Target, an archaeal Toprim domain-containing protein: MEEAEEILGEIERLKESGKAVVAEGIKDLAALKKLGLKNIYIISAPLFEVCEKIGENNDETAILTDLDREGKLLYSKIKENLTRLGVKIDDRLRERLFRTKLVHMQGLDTYIENLMSS

Starting binder, a nanobody: EVQLVESGGGLVQPGGSLRLSCAASGFLNFSNSDIGWVRRAPGKGEELVARIDPSDGSTSYADSVKGRFTISADISKNTAYLQMNSLRVEDTAVYYCARGIVFFRGGRIYALYWGQGTLVTVSS

Computed backbone of the complex, before any changes:
Amino acid sequence: MEEAEEILGEIERLKESGKAVVAEGIKDLAALKKLGLKNIYIISAPLFEVCEKIGENNDETAILTDLDREGKLLYSKIKENLTRLGVKIDDRLRERLFRTKLVHMQGLDTYIENLMSS
Amino acid sequence: EVQLVESGGGLVQPGGSLRLSCAASGFLNFSNSDIGWVRRAPGKGEELVARIDPSDGSTSYADSVKGRFTISADISKNTAYLQMNSLRVEDTAVYYCARGIVFFRGGRIYALYWGQGTLVTVSS
Repeated sequence: MEEAEEILGEIERLKESGKAVVAEGIKDLAALKKLGLKNIYIISAPLFEVCEKIGENNDETAILTDLDREGKLLYSKIKENLTRLGVKIDDRLRERLFRTKLVHMQGLDTYIENLMSS
Repeated sequence: EVQLVESGGGLVQPGGSLRLSCAASGFLNFSNSDIGWVRRAPGKGEELVARIDPSDGSTSYADSVKGRFTISADISKNTAYLQMNSLRVEDTAVYYCARGIVFFRGGRIYALYWGQGTLVTVSS
């Protein structure tokens, strides 16, 4: 309950701010949209092109790649590209998620639902 | 300091109408998250009555109130409204304004922000 509330609070903060969120693919997008996030980009093109599009319209971005080894590598590449473009990185939700058992972003909505169930 | 303040509750006869208001203050961008109304009656659980997304105007309603209640939002005033028509005794409840609403399996309702509630009594 308290863990789920903390995660939902960080999600609401991102919603209220209108910051960009970048995720890996369509299944991640679906999970994040179910939780109410709207300004979502996915890696559907070469990474530099996606990051340039983000930078055209956004000053700050949350990076929500998977939390496993491959997701951490992708995070680093996205962060490097966005930082070069002058985009600030909001790590609050990602850092909170590393304290959980979650690995794949596509499961975030179900993970929260399970936490809210007794 | 974020705040949701309800007003407009009261006593009304069956068939009557009431308009509830929810004034939001302190939120970064009022239109970027939803506003809704949850009611709680004695001996009954919580019910999400109506919900609006101010960014695109989309709405949803509980089956129990469809055709009778209308939710709306005025972005310039950071306020949401619930117009309640054709009121019935079973609409008697405390009505709470809520924001950051997530609807889970089994009909559970979570909201990050809640007002204090306004009582609506429908009685002869």

The site is mostly helical. It includes the target's stretch from Glu5 to Ser17, Leu35 and the region from Ile112 to Ser117, with Lys38 on a nearby loop. Residues are numbered sequentially along each chain, not by an antibody scheme. All structures and effects on binding are computed, not measured, and reflect how a structure prediction model judges the interface.

## Candidate 1

In the binder's CDR3, Phe104 rests against target Ile112, Glu113 and Met116, while Tyr113 only grazes target Glu12. What does F104N/Y113I do?

Result: It ranks far worse than the start, and no reliable complex is predicted. A small polar asparagine probably cannot replace a ring on this partly hydrophobic surface, but the effects of the two mutations are not separated.

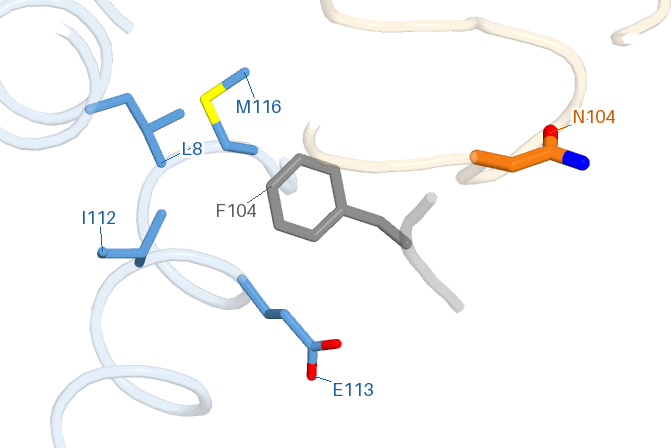
F104N laid onto the earlier pose near target Leu8, Ile112, Glu113 and Met116, with the old side chain gray, the new one orange and target residues blue. The close-ups each come from a single predicted structure, whose polar contacts are dashed; the text follows the consensus of the predictions, so the two can differ.

## Candidate 2

Binder Tyr113 makes only glancing contact with target Glu12. How does Y113H fare alone?

Result: The predicted loss is large, and the binding pose becomes uncertain. So faint a contact does not explain this. Tyrosine may support the shape of CDR3, which could also contribute to the previous loss.

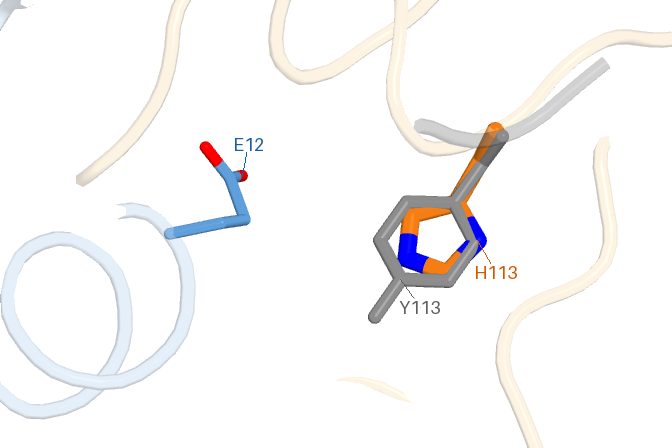
Y113H beside target Glu12.

## Candidate 3

Leu28 in the binder's CDR1 lies against target Glu16 and Ser17. What follows when L28E makes it acidic?

Result: The ranking is essentially unchanged, and the start remains the running best. Glu28 keeps the contact with Ser17 but leaves Glu16, suggesting that leucine's packing there contributes little.

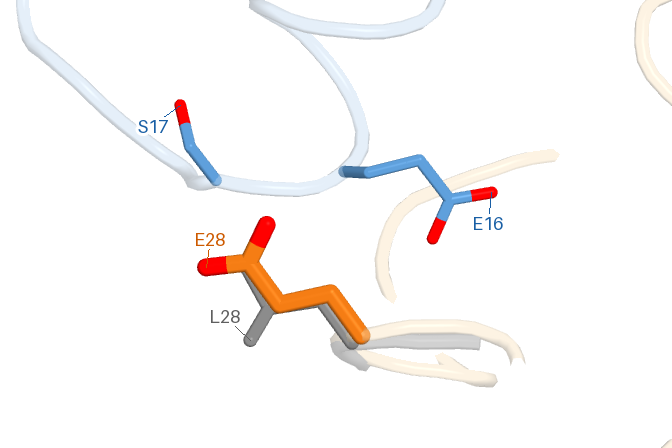
L28E with target Glu16 and Ser17.

## Candidate 4

Binder Asp34, also in CDR1, just brushes target Lys15. Does removing its charge with D34Q matter?

Result: The candidate ranks about level with the running best and is not kept. Gln34 has no consistent contact with the target, and the original charge seems to add little at this margin.

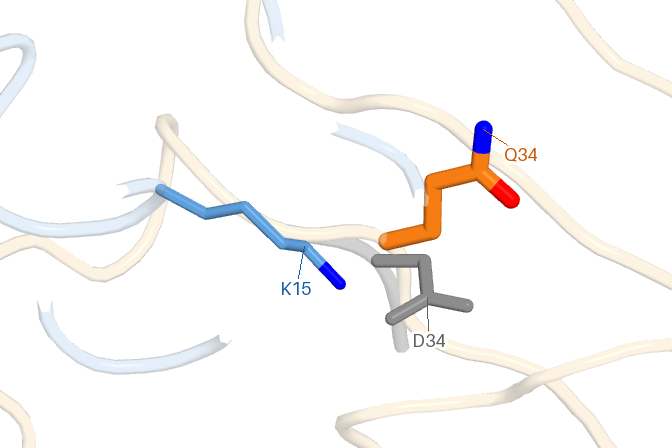
D34Q near target Lys15.

## Candidate 5

Binder Phe27 in CDR1 leans on target Glu16, and binder Leu112 in CDR3 sits against target Gly9 and Glu12. What is the effect of F27R/L112I?

Result: This is a far poorer predicted binder, with no dependable pose. Isoleucine branches closer to the backbone than leucine and may fit the helix surface badly, while arginine gives up an aromatic ring. Either mutation, or both, could be responsible.

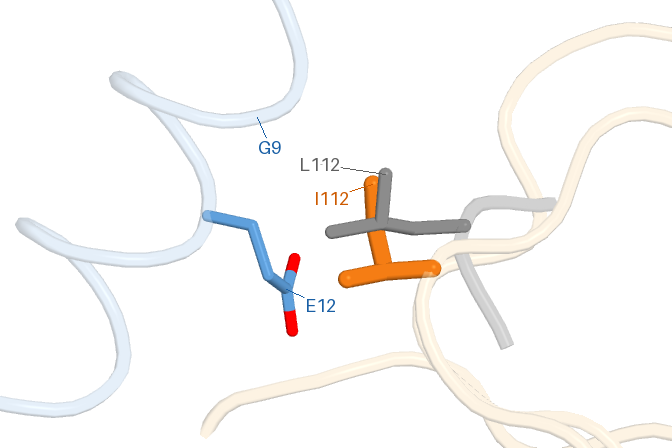
L112I with target Gly9 and Glu12.

## Candidate 6

The binder's CDR1 residues Asn29 and Asn32 each hydrogen-bond to the backbone of target Glu16, and Asn32 also packs against that residue. How does N29Y/N32T compare?

Result: It ranks far worse, and the binder cannot be placed with confidence. Backbone hydrogen bonds need precise reach and direction, which bulky tyrosine and shorter threonine probably fail to reproduce. Their separate costs are unknown.

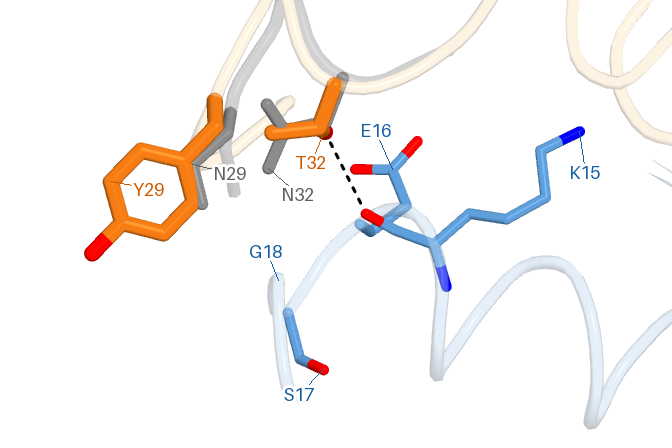
N29Y/N32T alongside target Lys15, Glu16, Ser17 and Gly18.

## Candidate 7

The ring of binder Phe27 contacts target Glu16. What happens when F27Y adds a hydroxyl?

Result: There is a predicted loss. Tyr27 hardly reaches Glu16, perhaps because accommodating the hydroxyl moves the ring away from its packing position.

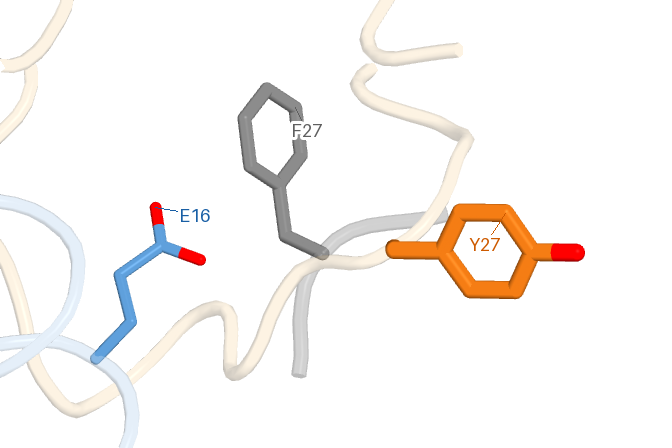
F27Y next to target Glu16.

## Candidate 8

Val102 in the binder's CDR3 lightly touches target Leu8. What does the larger side chain of V102F do?

Result: The candidate is a better predicted binder and becomes the running best. Phe102 packs against target Leu8, Ile11 and Leu35, so the ring likely covers a hydrophobic patch that valine is too short to use. Elsewhere, binder Phe104 gains contact with target Leu8, and binder Ser33 loses its hydrogen bond to target Lys15.

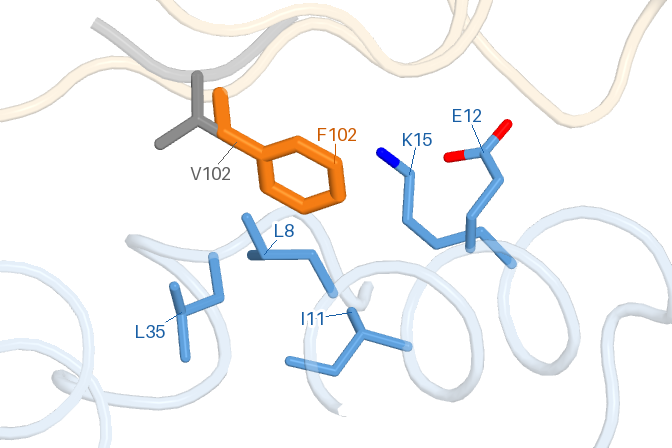
V102F among target Leu8, Ile11, Glu12, Lys15 and Leu35.

## Candidate 9

With V102F in place, binder Ser33 in CDR1 hydrogen-bonds to target Glu12. How does S33R fare?

Result: A large predicted loss follows, and no convincing pose emerges. Arginine could in principle pair with glutamate, but it is probably too long for the space that serine occupies, and it brings positive charge near target Lys15.

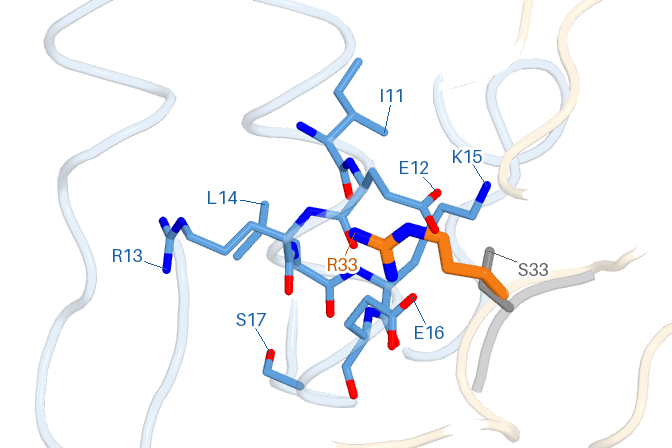
S33R laid onto the earlier pose, with target residues Ile11 through Ser17.

## Candidate 10

Binder Asn29 forms a hydrogen bond with the backbone of target Glu16. What comes of N29P?

Result: It ranks far below the running best, with no trustworthy binding arrangement. Proline cannot donate a hydrogen bond and may also distort CDR1. Loss of asparagine's bond would fit both this outcome and the earlier pair containing N29Y.

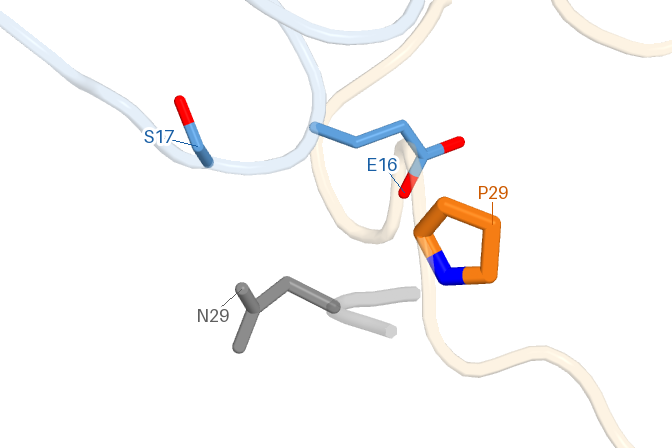
N29P laid onto the earlier pose beside target Glu16 and Ser17.

## Candidate 11

Binder Ser33 bonds to target Glu12, while Tyr110 in CDR3 lies across target Glu5, Leu8 and Met116. Where does S33K/Y110H rank?

Result: It ranks far worse, and the prediction settles on no clear pose. Lysine may crowd position 33 as proposed for arginine, and histidine offers less hydrophobic surface than tyrosine. The cost of Y110H itself is not isolated.

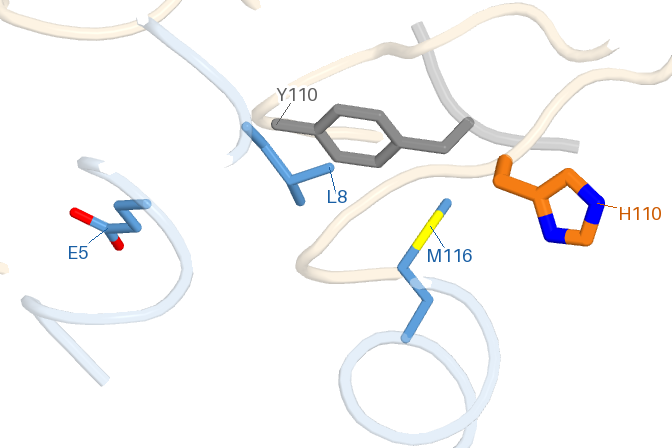
Y110H with target Glu5, Leu8 and Met116.

## Candidate 12

Ser55 in the binder's CDR2 hydrogen-bonds to target Lys38. What does S55Y change?

Result: The candidate is a much poorer predicted binder. Tyr55 packs against Lys38 without the hydrogen bond, and the binder shifts. Binder Asn32 loses its backbone bond and packing with target Glu16, and binder Phe102 leaves target Leu8.

New contacts form from binder Asn29, Ser33 and Ile101 to target Glu16, Lys15 and Leu8, respectively, but apparently do not compensate. The bulky ring probably pushes the whole interface out of position.

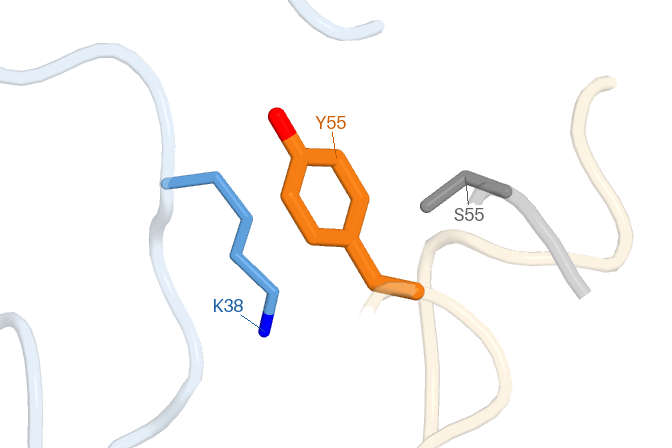
S55Y beside target Lys38.

## Candidate 13

In the running best, binder Leu28 contacts target Ser17, and Phe103 in CDR3 skims target Glu113. What is the outcome of L28E/F103L?

Result: The pair gives a predicted gain, and both mutations join V102F in the running best. Glu28 has no persistent target contact here, Leu103 still only skims Glu113, and binder Leu112 gains packing against target Leu8.

The contacts at the mutated positions do not explain the gain. L28E alone made no clear difference earlier, which hints at F103L, but that comparison lacked V102F, so the credit stays with the pair.

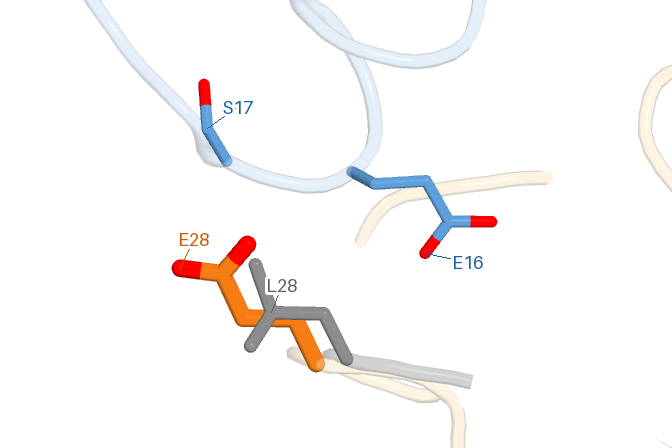
L28E near target Glu16 and Ser17.

## Candidate 14

Binder Phe104 now touches target Leu8, Ile112, Glu113 and Met116. How does the flexible hydrophobic side chain of F104M compare?

Result: It ranks worse. Met104 retains only the Met116 contact, and binder Phe102 loses target Ile11. In CDR1, Phe27 and Glu28 gain packing against target Glu16, and Glu28 also meets target Ser17. A broad ring probably spans the surface facing position 104 better than a narrow or small side chain, consistent with the pair containing F104N.

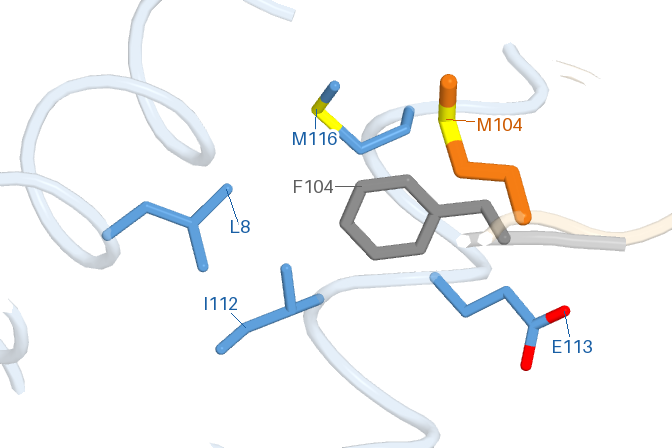
F104M among target Leu8, Ile112, Glu113 and Met116.

## Candidate 15

Binder Phe102 rests on target Leu8 and Ile11 in the running best. What happens when F102Y adds a hydroxyl?

Result: The candidate ranks better, and F102Y is carried forward. Tyr102 packs against target Leu8 and Leu35 and hydrogen-bonds to the Leu35 backbone. Binder Ser33 regains its bond to target Lys15 and binder Tyr113 settles against target Glu12, while binder Leu112 loses target Gly9.

Tyrosine likely helps by keeping aromatic packing while adding a polar anchor. The same substitution at position 27 shows no such partner for its hydroxyl.

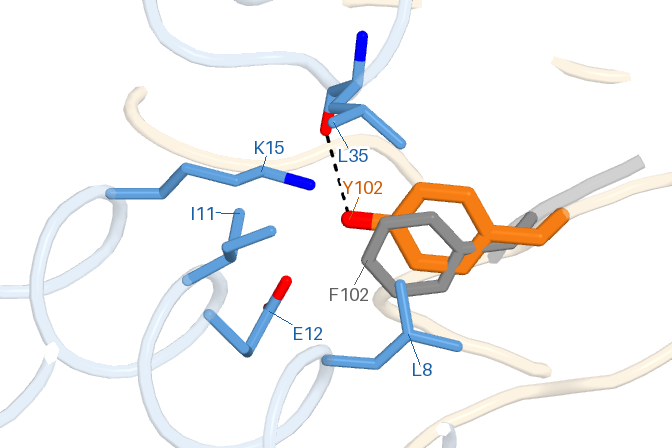
F102Y with target Leu8, Ile11, Glu12, Lys15 and Leu35.

## Candidate 16

Binder Ser33 now hydrogen-bonds to both Glu12 and Lys15 of the target. What does a negative charge, S33D, do here?

Result: It is a poorer predicted binder and is not kept. Asp33 packs against Lys15 and forms a salt bridge with it, but sits close to the like charges of target Glu12 and Glu16. Binder Tyr102 trades its bond to the target's Leu35 backbone for bonds to Glu12 and Lys15. Binder Tyr113 leaves Glu12, while binder Ser55 gains a bond to target Lys38.

Repulsion probably outweighs the salt bridge. Together with the arginine and lysine variants, this suggests that a small neutral residue best suits these mixed charges.

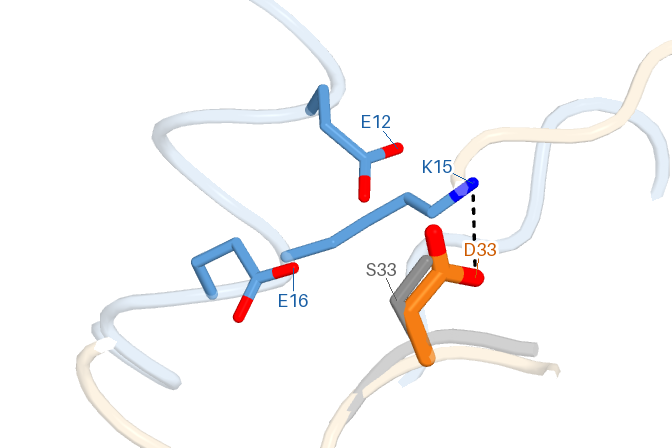
S33D with target Glu12, Lys15 and Glu16.

## The overall best and its interface

Candidate 15 is the overall best. It carries L28E/V102Y/F103L relative to the start, ranks far better than that design and has a confidently predicted interface.

Its sequence: EVQLVESGGGLVQPGGSLRLSCAASGFENFSNSDIGWVRRAPGKGEELVARIDPSDGSTSYADSVKGRFTISADISKNTAYLQMNSLRVEDTAVYYCARGIYLFRGGRIYALYWGQGTLVTVSS

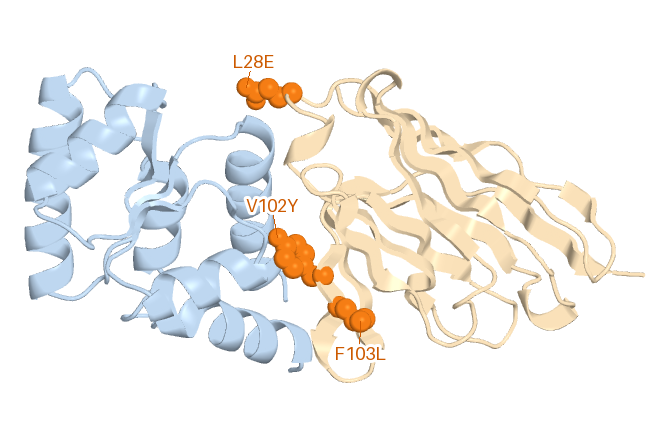
The final complex, with the target pale blue, the binder pale orange and the side chains that differ from the start as orange spheres.

The predictions favor a CDR3 that covers the target's hydrophobic surface with aromatic rings. Binder Tyr102 reaches target Leu8 and Leu35 and bonds to the latter's backbone, while binder Phe104 spans target Ile112, Glu113 and Met116. Binder Tyr110 and Leu112 add packing around target Leu8, though neither is varied alone. Tyrosine is also preferred at binder position 113, despite its modest contact.

Along the polar part of the site, the predictions favor short, well-placed side chains: binder Asn29 and Asn32 for the target backbone around Glu16, and binder Ser33 between target Glu12 and Lys15. Modelled salt bridges, untested by mutation, join binder Asp53, Arg99 and Arg105 to target Lys38, Glu16 and Glu113, respectively.

Binder positions 28 and 34 tolerate the changes tried. The predictions disfavor charge or bulk at 33, a large ring at 55, proline at 29, an added hydroxyl at 27 and loss of the ring at 104.